Changing a minibinder against a putative citrate lyase acyl carrier protein

The starting design is a 64-residue helical minibinder that lays its second and third helices against a putative citrate lyase acyl carrier protein from Propionibacterium acidifaciens. Structures and outcomes here are all computed rather than measured, with each change in binding reflecting how a prediction rates that variant's interface.

Target: MSAVNAGSQLSGDVLVEIRSSSSVSVRVISPLGDQAERLIRELVNETLTQRGIDNVRIKILDNAASEWAVRARLATAFRRWREQRAPHD

Starting design: SEKKEFKTIKEAVEFLKEKIKEKEKEKGRKLSKEELAELIEIIVEEFPEEQTPKLLEELAKVLQ

Modelled complex:
């Protein structure tokens, strides 16, 4: 299965890429530095736990997105990923 | 198809505020962060994508 995406790298946005994997991997890059990257990673891990997802590789390219922008783009990306996987299963 | 495209960020912001109010009245409690993110997702999906980064910025201000 190919990766799914949500968002963009425009100012105030975040680009989220999700692909299936045998395990969990989360990569975050932000021009705002390590603290921003750590906060976004924590948010992603929280979301994965809440949704019960343990088989994805997630890449996040932040451009100063708010917490809510990150949450919204993650929600869209996860929905697209699930839809790609055969929704009736 | 029946849903109008929102051409302004102000329209989207007003829609989010009304949806939060409606949902909180329905549930009898404040929405969780996950529930709020889902509302934002619905709005983003139902509106033109050309304004999405600015839209997200303004919607976030409503929640902060």
């Amino acid at each position: 299965m190919s990766a799914v995406n949500a968002g963009s790298q425009l100012s105030g946005d975040v680009l989220v890429e999700i692909r299936s994997s045998s395990s969990v991997s989360v990569r975050v890059i932000s021009p705002l530095g390590d603290q921003a990257e750590r906060l976004i990673r924590e948010l992603v891990n929280e979301t994965l736990t809440q949704r019960g997802i343990d088989n994805v590789r997630i890449k996040i390219l932040d451009n100063a997105a708010s917490e809510w922008a990150v949450r919204a783009r993650l929600a869209t990306a996860f929905r697209r990923w699930r839809e790609q996987r055969a929704p009736h299963d | 198809s029946e849903k109008k495209e929102f051409k302004t960020i102000k329209e989207a912001v007003e829609f989010l505020k009304e949806k939060i109010k409606e949902k909180e009245k329905e549930k009898g409690r404040k929405l969780s962060k996950e529930e709020l993110a889902e509302l934002i997702e619905i709005i983003v999906e139902e509106f033109p994508e050309e304004q999405t980064p600015k839209l997200l910025e303004e919607l976030a201000k409503v929640l902060q």

Most of the site lies along one target helix, running from W68 to R80. The binder's L36, I40, A60 and L63 gather around the target's W68, while its I40 and L56 cover the small target residues A72 and A69. The target's arginines supply the charge: R71 meets the binder's K33 and A37, R73 meets T52, R79 pairs with E41 and E45, and R80 pairs with E49. To one side, the binder's P53 rests on the target's L10 and D13.

1. The mutant E34I/E41I/L56R scores below the starting design, which remains the running best. In the start, the binder's E34 only grazes the target's Q50, but E41, also on helix 2, lies against the target's A75 and T76, hydrogen bonds to the T76 backbone and forms a salt bridge with R79. Isoleucine can make neither polar contact. On helix 3, arginine brings a charge to where leucine covered the target's A69. Either could be costly, but the mutant has no reliable pose and the three changes cannot be separated.

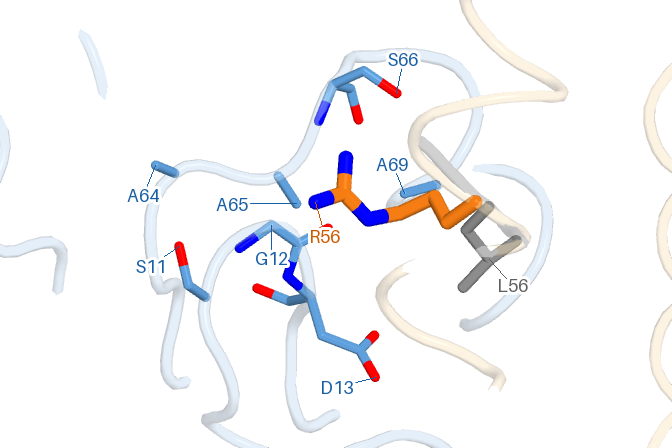
L56R laid onto the starting pose near the target's D13, S66 and A69, with the old side chain in gray, the new one in orange and target residues in blue. Here and below, any dashes link polar atoms that lie close in one sampled model; only those that persist from model to model count as bonds in the text.

2. E49F leaves predicted affinity about where it was. The glutamate, on binder helix 3, forms a salt bridge with the target's R80, whereas phenylalanine only brushes S8 in a target loop. The binder's T52 also loses its contact with the target's R73, and P53 its contact with D13. That all this costs so little suggests the R80 bridge is dispensable. The change is not kept.

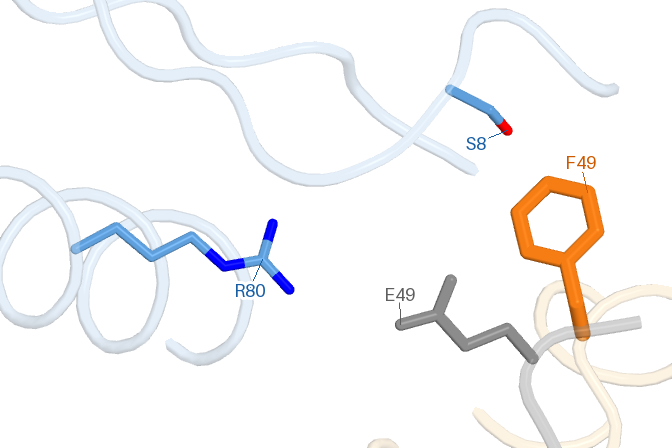
E49F with the target's S8 and R80.

3. With E41Y, predicted affinity is lower than in the running best. This time position 41 changes alone, giving up the glutamate that sits on the target's A75 and T76 and pairs with R79. No dependable pose emerges for the tyrosine. A reasonable inference is that its large, rigid ring fits poorly against the target helix, where a slimmer polar side chain can reach the backbone. E41 stays.

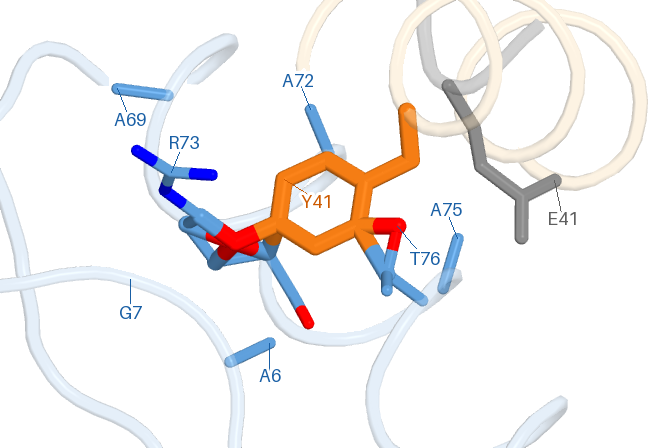
E41Y beside the target's A72, R73, A75 and T76.

4. Q64E is predicted to be harmless, though no better than the running best. At the binder's C-terminal tip, neither glutamine nor glutamate keeps up a contact with the target. A salt bridge appears elsewhere, between the binder's E38 and the target's R51, but brings no evident benefit, and the change is dropped.

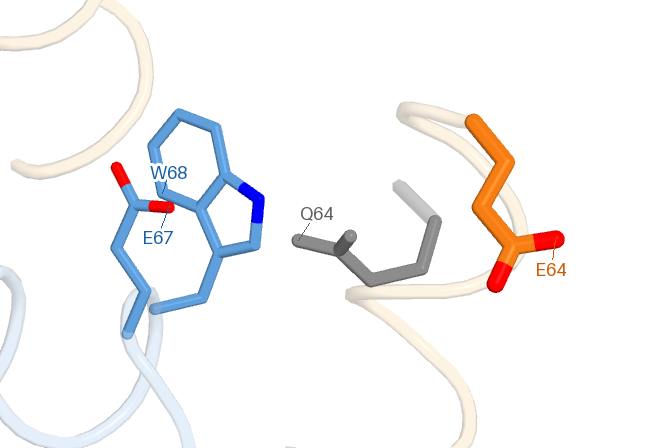
Q64E with the target's E67 and W68.

5. The charge reversal K10E scores level with the running best. Position 10 is on binder helix 1, and neither side chain has a lasting contact with the target, which probably explains the indifference. The bridge from the binder's E38 to the target's R51 turns up again, still with no gain. K10 stays.

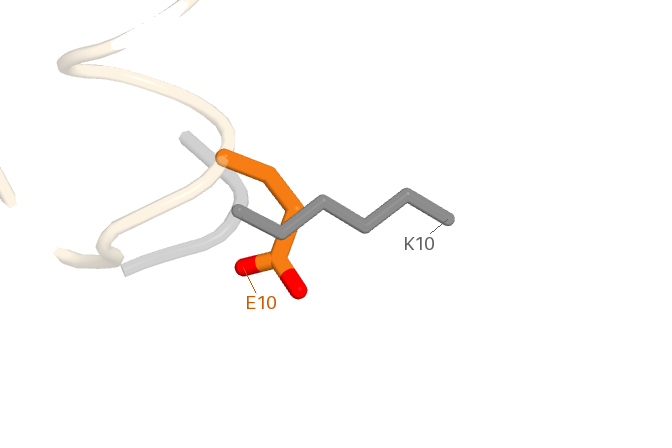
K10E, with no target residue near enough to be drawn.

6. Another reversal, E34R, is expected to have little effect on affinity. The original glutamate sits at the margin of the interface, just reaching the target's Q50, so there is little to lose. The mutant's pose is too uncertain to say what arginine does instead, and it is set aside.

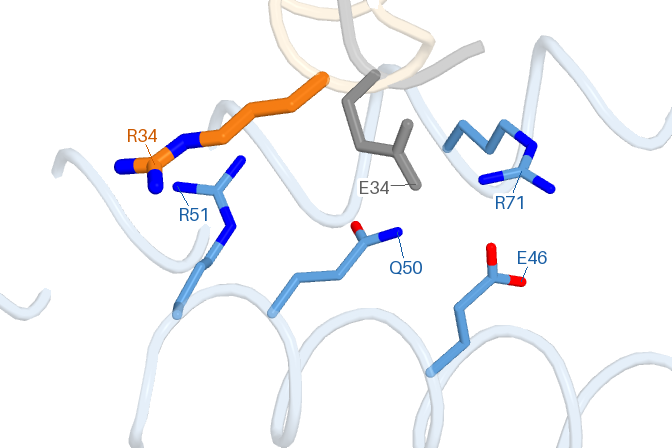
E34R near the target's E46, Q50, R51 and R71.

7. I40V brings neither a predicted gain nor a predicted loss. The isoleucine on binder helix 2 lies against the target's W68 and A72. Valine is one carbon smaller but still branched and hydrophobic, which may be enough here, although there is no trustworthy pose to confirm it. The running best keeps I40.

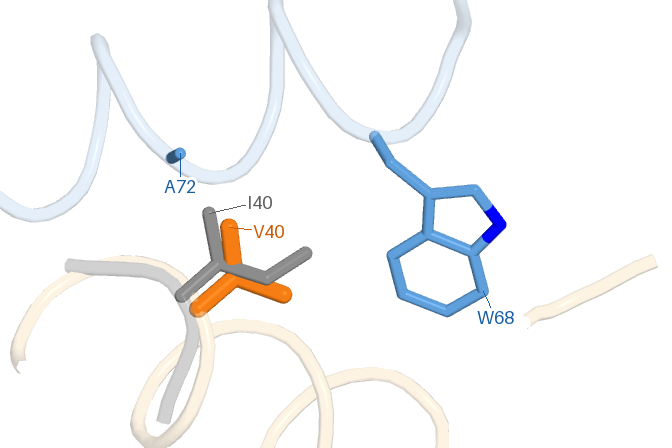
I40V with the target's W68 and A72.

8. Predicted affinity is essentially unchanged by E34V. A small hydrophobic side chain replaces an acid that had only a glancing contact with the target's Q50. The pose is again unresolved, but the outcome suggests that the charge at this position matters little. Valine is not adopted.

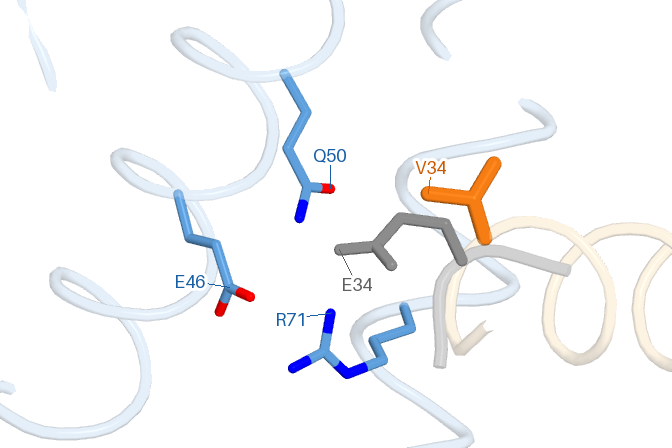
E34V near the target's E46, Q50 and R71.

9. L56F scores about the same as the running best. Leucine on binder helix 3 touches the target's A69, and the larger phenylalanine keeps that contact while reaching A72 and R73 too. There appears to be room for a ring over these small alanines, but touching more of the target does not in itself improve the prediction. L56 stays.

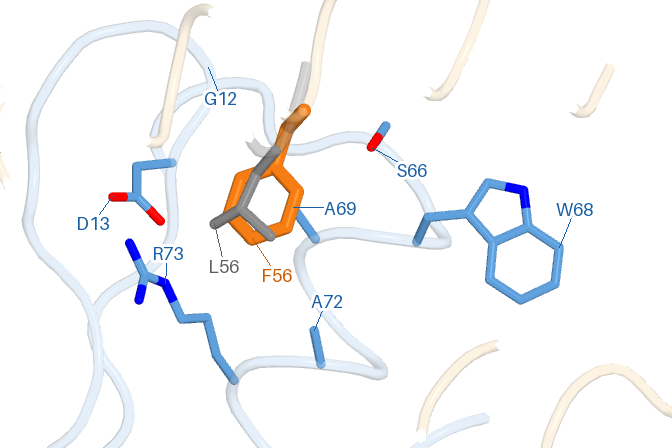
L56F with the target's A69, A72 and R73 among its neighbors.

10. E34S is predicted to be neutral and is not carried forward. Serine is probably too short to keep the glutamate's faint contact with the target's Q50, though the pose is too unsure to tell. With basic, hydrophobic and small polar replacements all scoring alike, binder position 34 seems to contribute little.

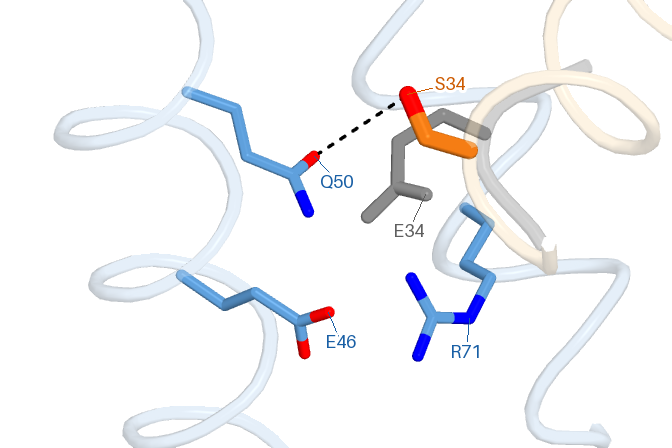
E34S near the target's E46, Q50 and R71.

11. K33E/L36E/E41D is expected to reduce affinity, so the start is still the running best. All three changes put acids on binder helix 2. K33 had paired with the target's E67 and lain against W68 and R71. L36E places a charge where leucine met the ring of W68, and E41D shortens the side chain that reached the target's T76 and R79. Burying an acid and losing that reach are both plausible costs, but with no settled pose and three changes at once, the cause remains open.

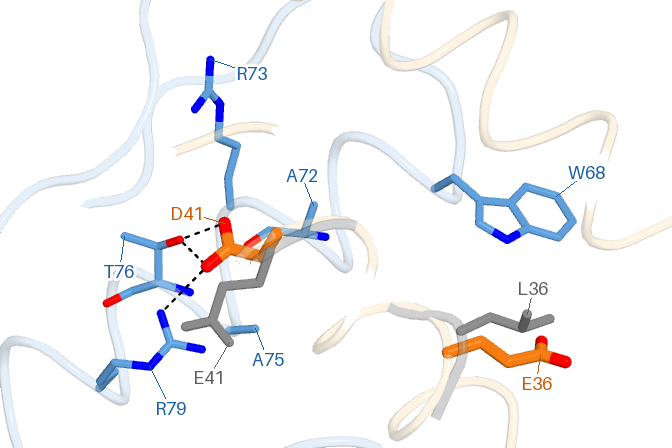
E41D and L36E with the target's W68, A75, T76 and R79.

12. For E41Q, predicted affinity holds steady. Glutamine still lies against the target's A75 and T76, but lacks the salt bridge to R79 and the hydrogen bond to the T76 backbone. Since it is nearly the same shape as glutamate, while the bulky tyrosine scored lower, fit may matter more than charge here. The running best retains E41.

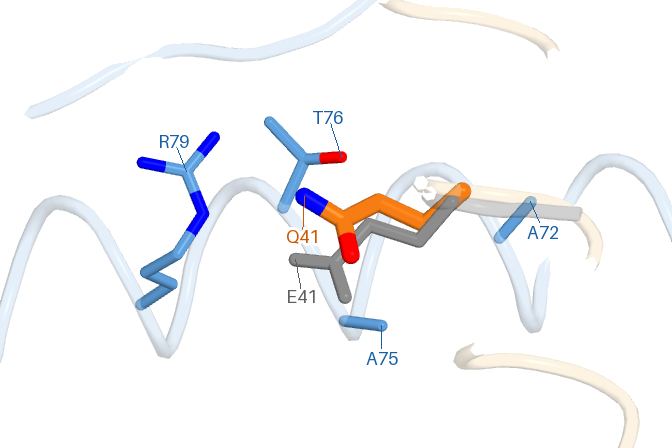
E41Q with the target's A72, A75, T76 and R79.

13. K33E/T52A/L63M gives a predicted gain and becomes the running best. The binder's K33 paired with the target's E67 but sat close to the like charge of R71. Glutamate turns this around, forming a salt bridge with R71 while lying near the target's acidic E46 and E67, and it still rests on W68 and R71. On helix 3, A52 keeps only a trace of threonine's contact with the target's R73, and M63 meets W68 as leucine did. The new bridge is an appealing explanation, but none of the three changes is tested alone.

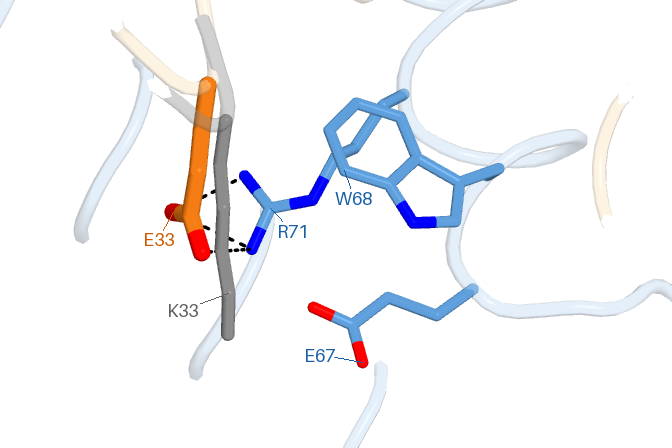
K33E with the target's E67, W68 and R71.

14. On this new background, E41Q scores on a par with the running best. Here the glutamate hydrogen bonds to both the side chain and backbone of the target's T76 and pairs with R79. Glutamine gives up those bonds and simply rests on A72 and T76. This supports the idea that a side chain of the right size and shape can do without the charge. E41 is kept.

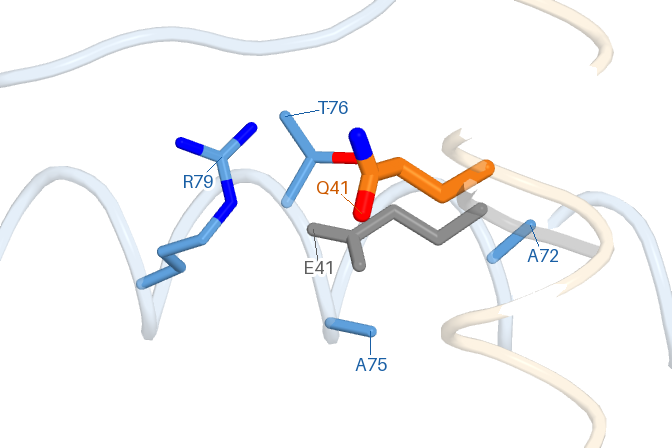
E41Q on the new background, with the target's A72, A75, T76 and R79.

15. E45L is expected to enhance affinity, and it joins the running best. The glutamate on binder helix 2 forms salt bridges with the target's R79 and R80, whereas leucine makes only light contact with those two and T76. The contacts alone do not explain the gain. Exposed salt bridges are often worth little because water competes for both partners, and leucine may do better by stabilizing the helix or shielding a little nonpolar surface.

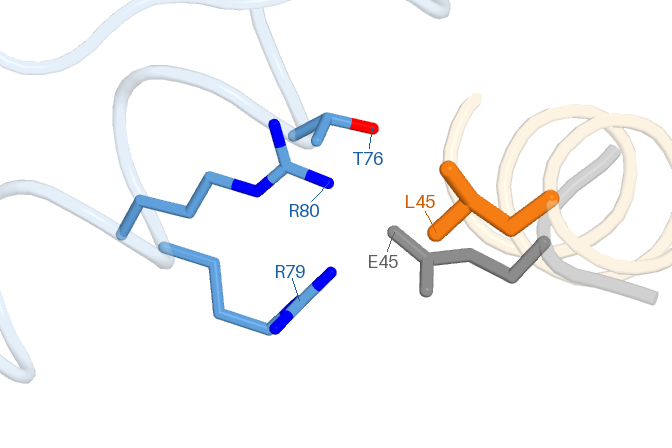
E45L with the target's T76, R79 and R80.

16. Predicted affinity is higher with E33D, which is carried forward. Like the glutamate, the aspartate lies against the target's W68 and R71, forms a salt bridge with R71 and sits near the like charge of E46. The contacts therefore offer no clear reason. Perhaps the shorter, less flexible side chain holds its charge in a better place for R71.

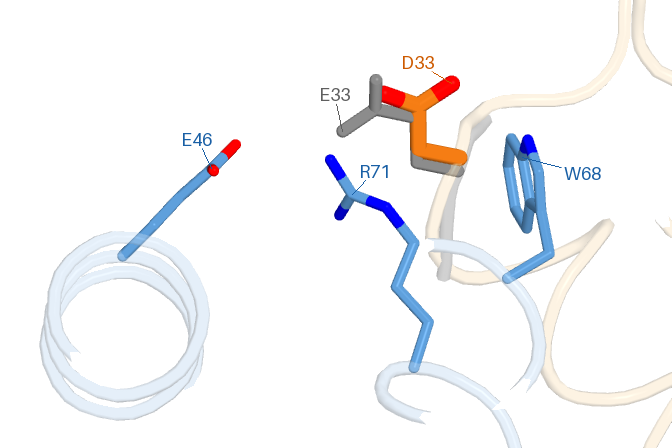
E33D with the target's E46, W68 and R71.

17. L45E/E49K/A52I scores far below the running best and is discarded. Before the changes, the binder's L45 lightly touches the target's T76, R79 and R80, E49 grazes L10, and A52 grazes R73. Restoring E45 undoes an earlier predicted gain. In addition, lysine brings a positive charge toward an arginine-rich surface, and isoleucine may crowd R73. The mutant cannot be placed with confidence, so the large predicted loss belongs to the set as a whole.

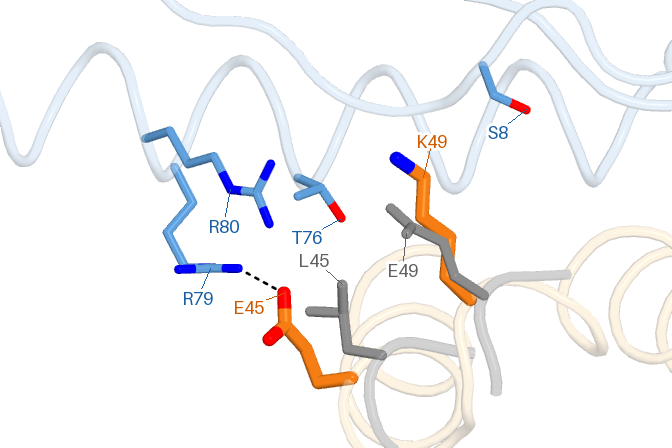
L45E and E49K with the target's S8, T76, R79 and R80.

18. A37T is predicted to be helpful and becomes the running best. On binder helix 2, threonine rests on the target's R71 just as alanine did. Elsewhere, the binder's E41 gains a hydrogen bond to the backbone of the target's T76, while the binder's E34 loses a salt bridge with R51 and I40 loses touch with A72. The slightly larger side chain may fill the space by R71 better and adjust how the helix sits, though that is an inference.

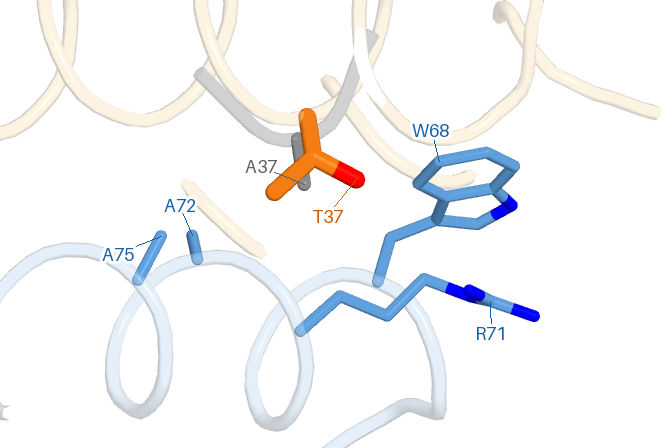
A37T with the target's W68, R71, A72 and A75.

The best design overall carries K33D/A37T/E45L/T52A/L63M relative to the start. It scores far above the starting design, and its interface is predicted with confidence. In this model the binder's L45 rests on the target's T76.

Final design: SEKKEFKTIKEAVEFLKEKIKEKEKEKGRKLSDEELTELIEIIVLEFPEEQAPKLLEELAKVMQ

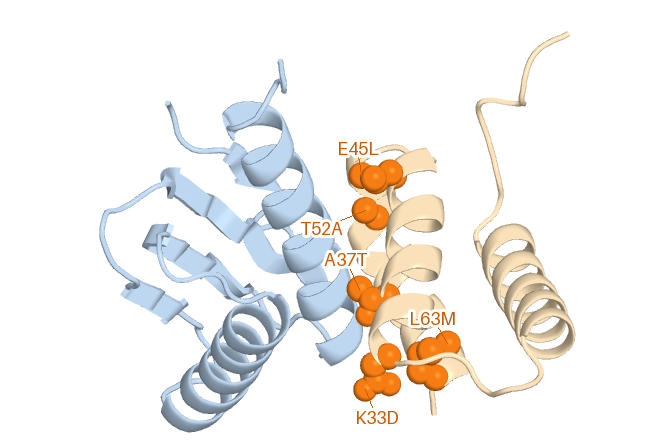
The whole final complex, with the target in pale blue, the binder in pale orange and the side chains that differ from the start as orange spheres.

For this target, the predictions favor a hydrophobic cradle around W68, supplied by the binder's L36, I40, A60 and M63, with L56 over the target's A69 and P53 against its L10, G12 and D13. There is some latitude in size, since valine at 40 and phenylalanine at 56 both score like the originals. Beside the target's R71, they favor a short acid at binder position 33 and threonine at 37. Position 41 does best with glutamate or glutamine against the target's T76, and position 45 with leucine rather than glutamate, so not every target arginine needs an acidic partner. Binder positions 10, 34 and 64 offer little leverage in the changes tried.

The clearest thing the predictions disfavor is a bulky ring such as tyrosine at 41. More tentatively, because these appear only in combinations, they argue against a charge at 36 or 56, isoleucine or aspartate at 41, and lysine at 49 together with isoleucine at 52.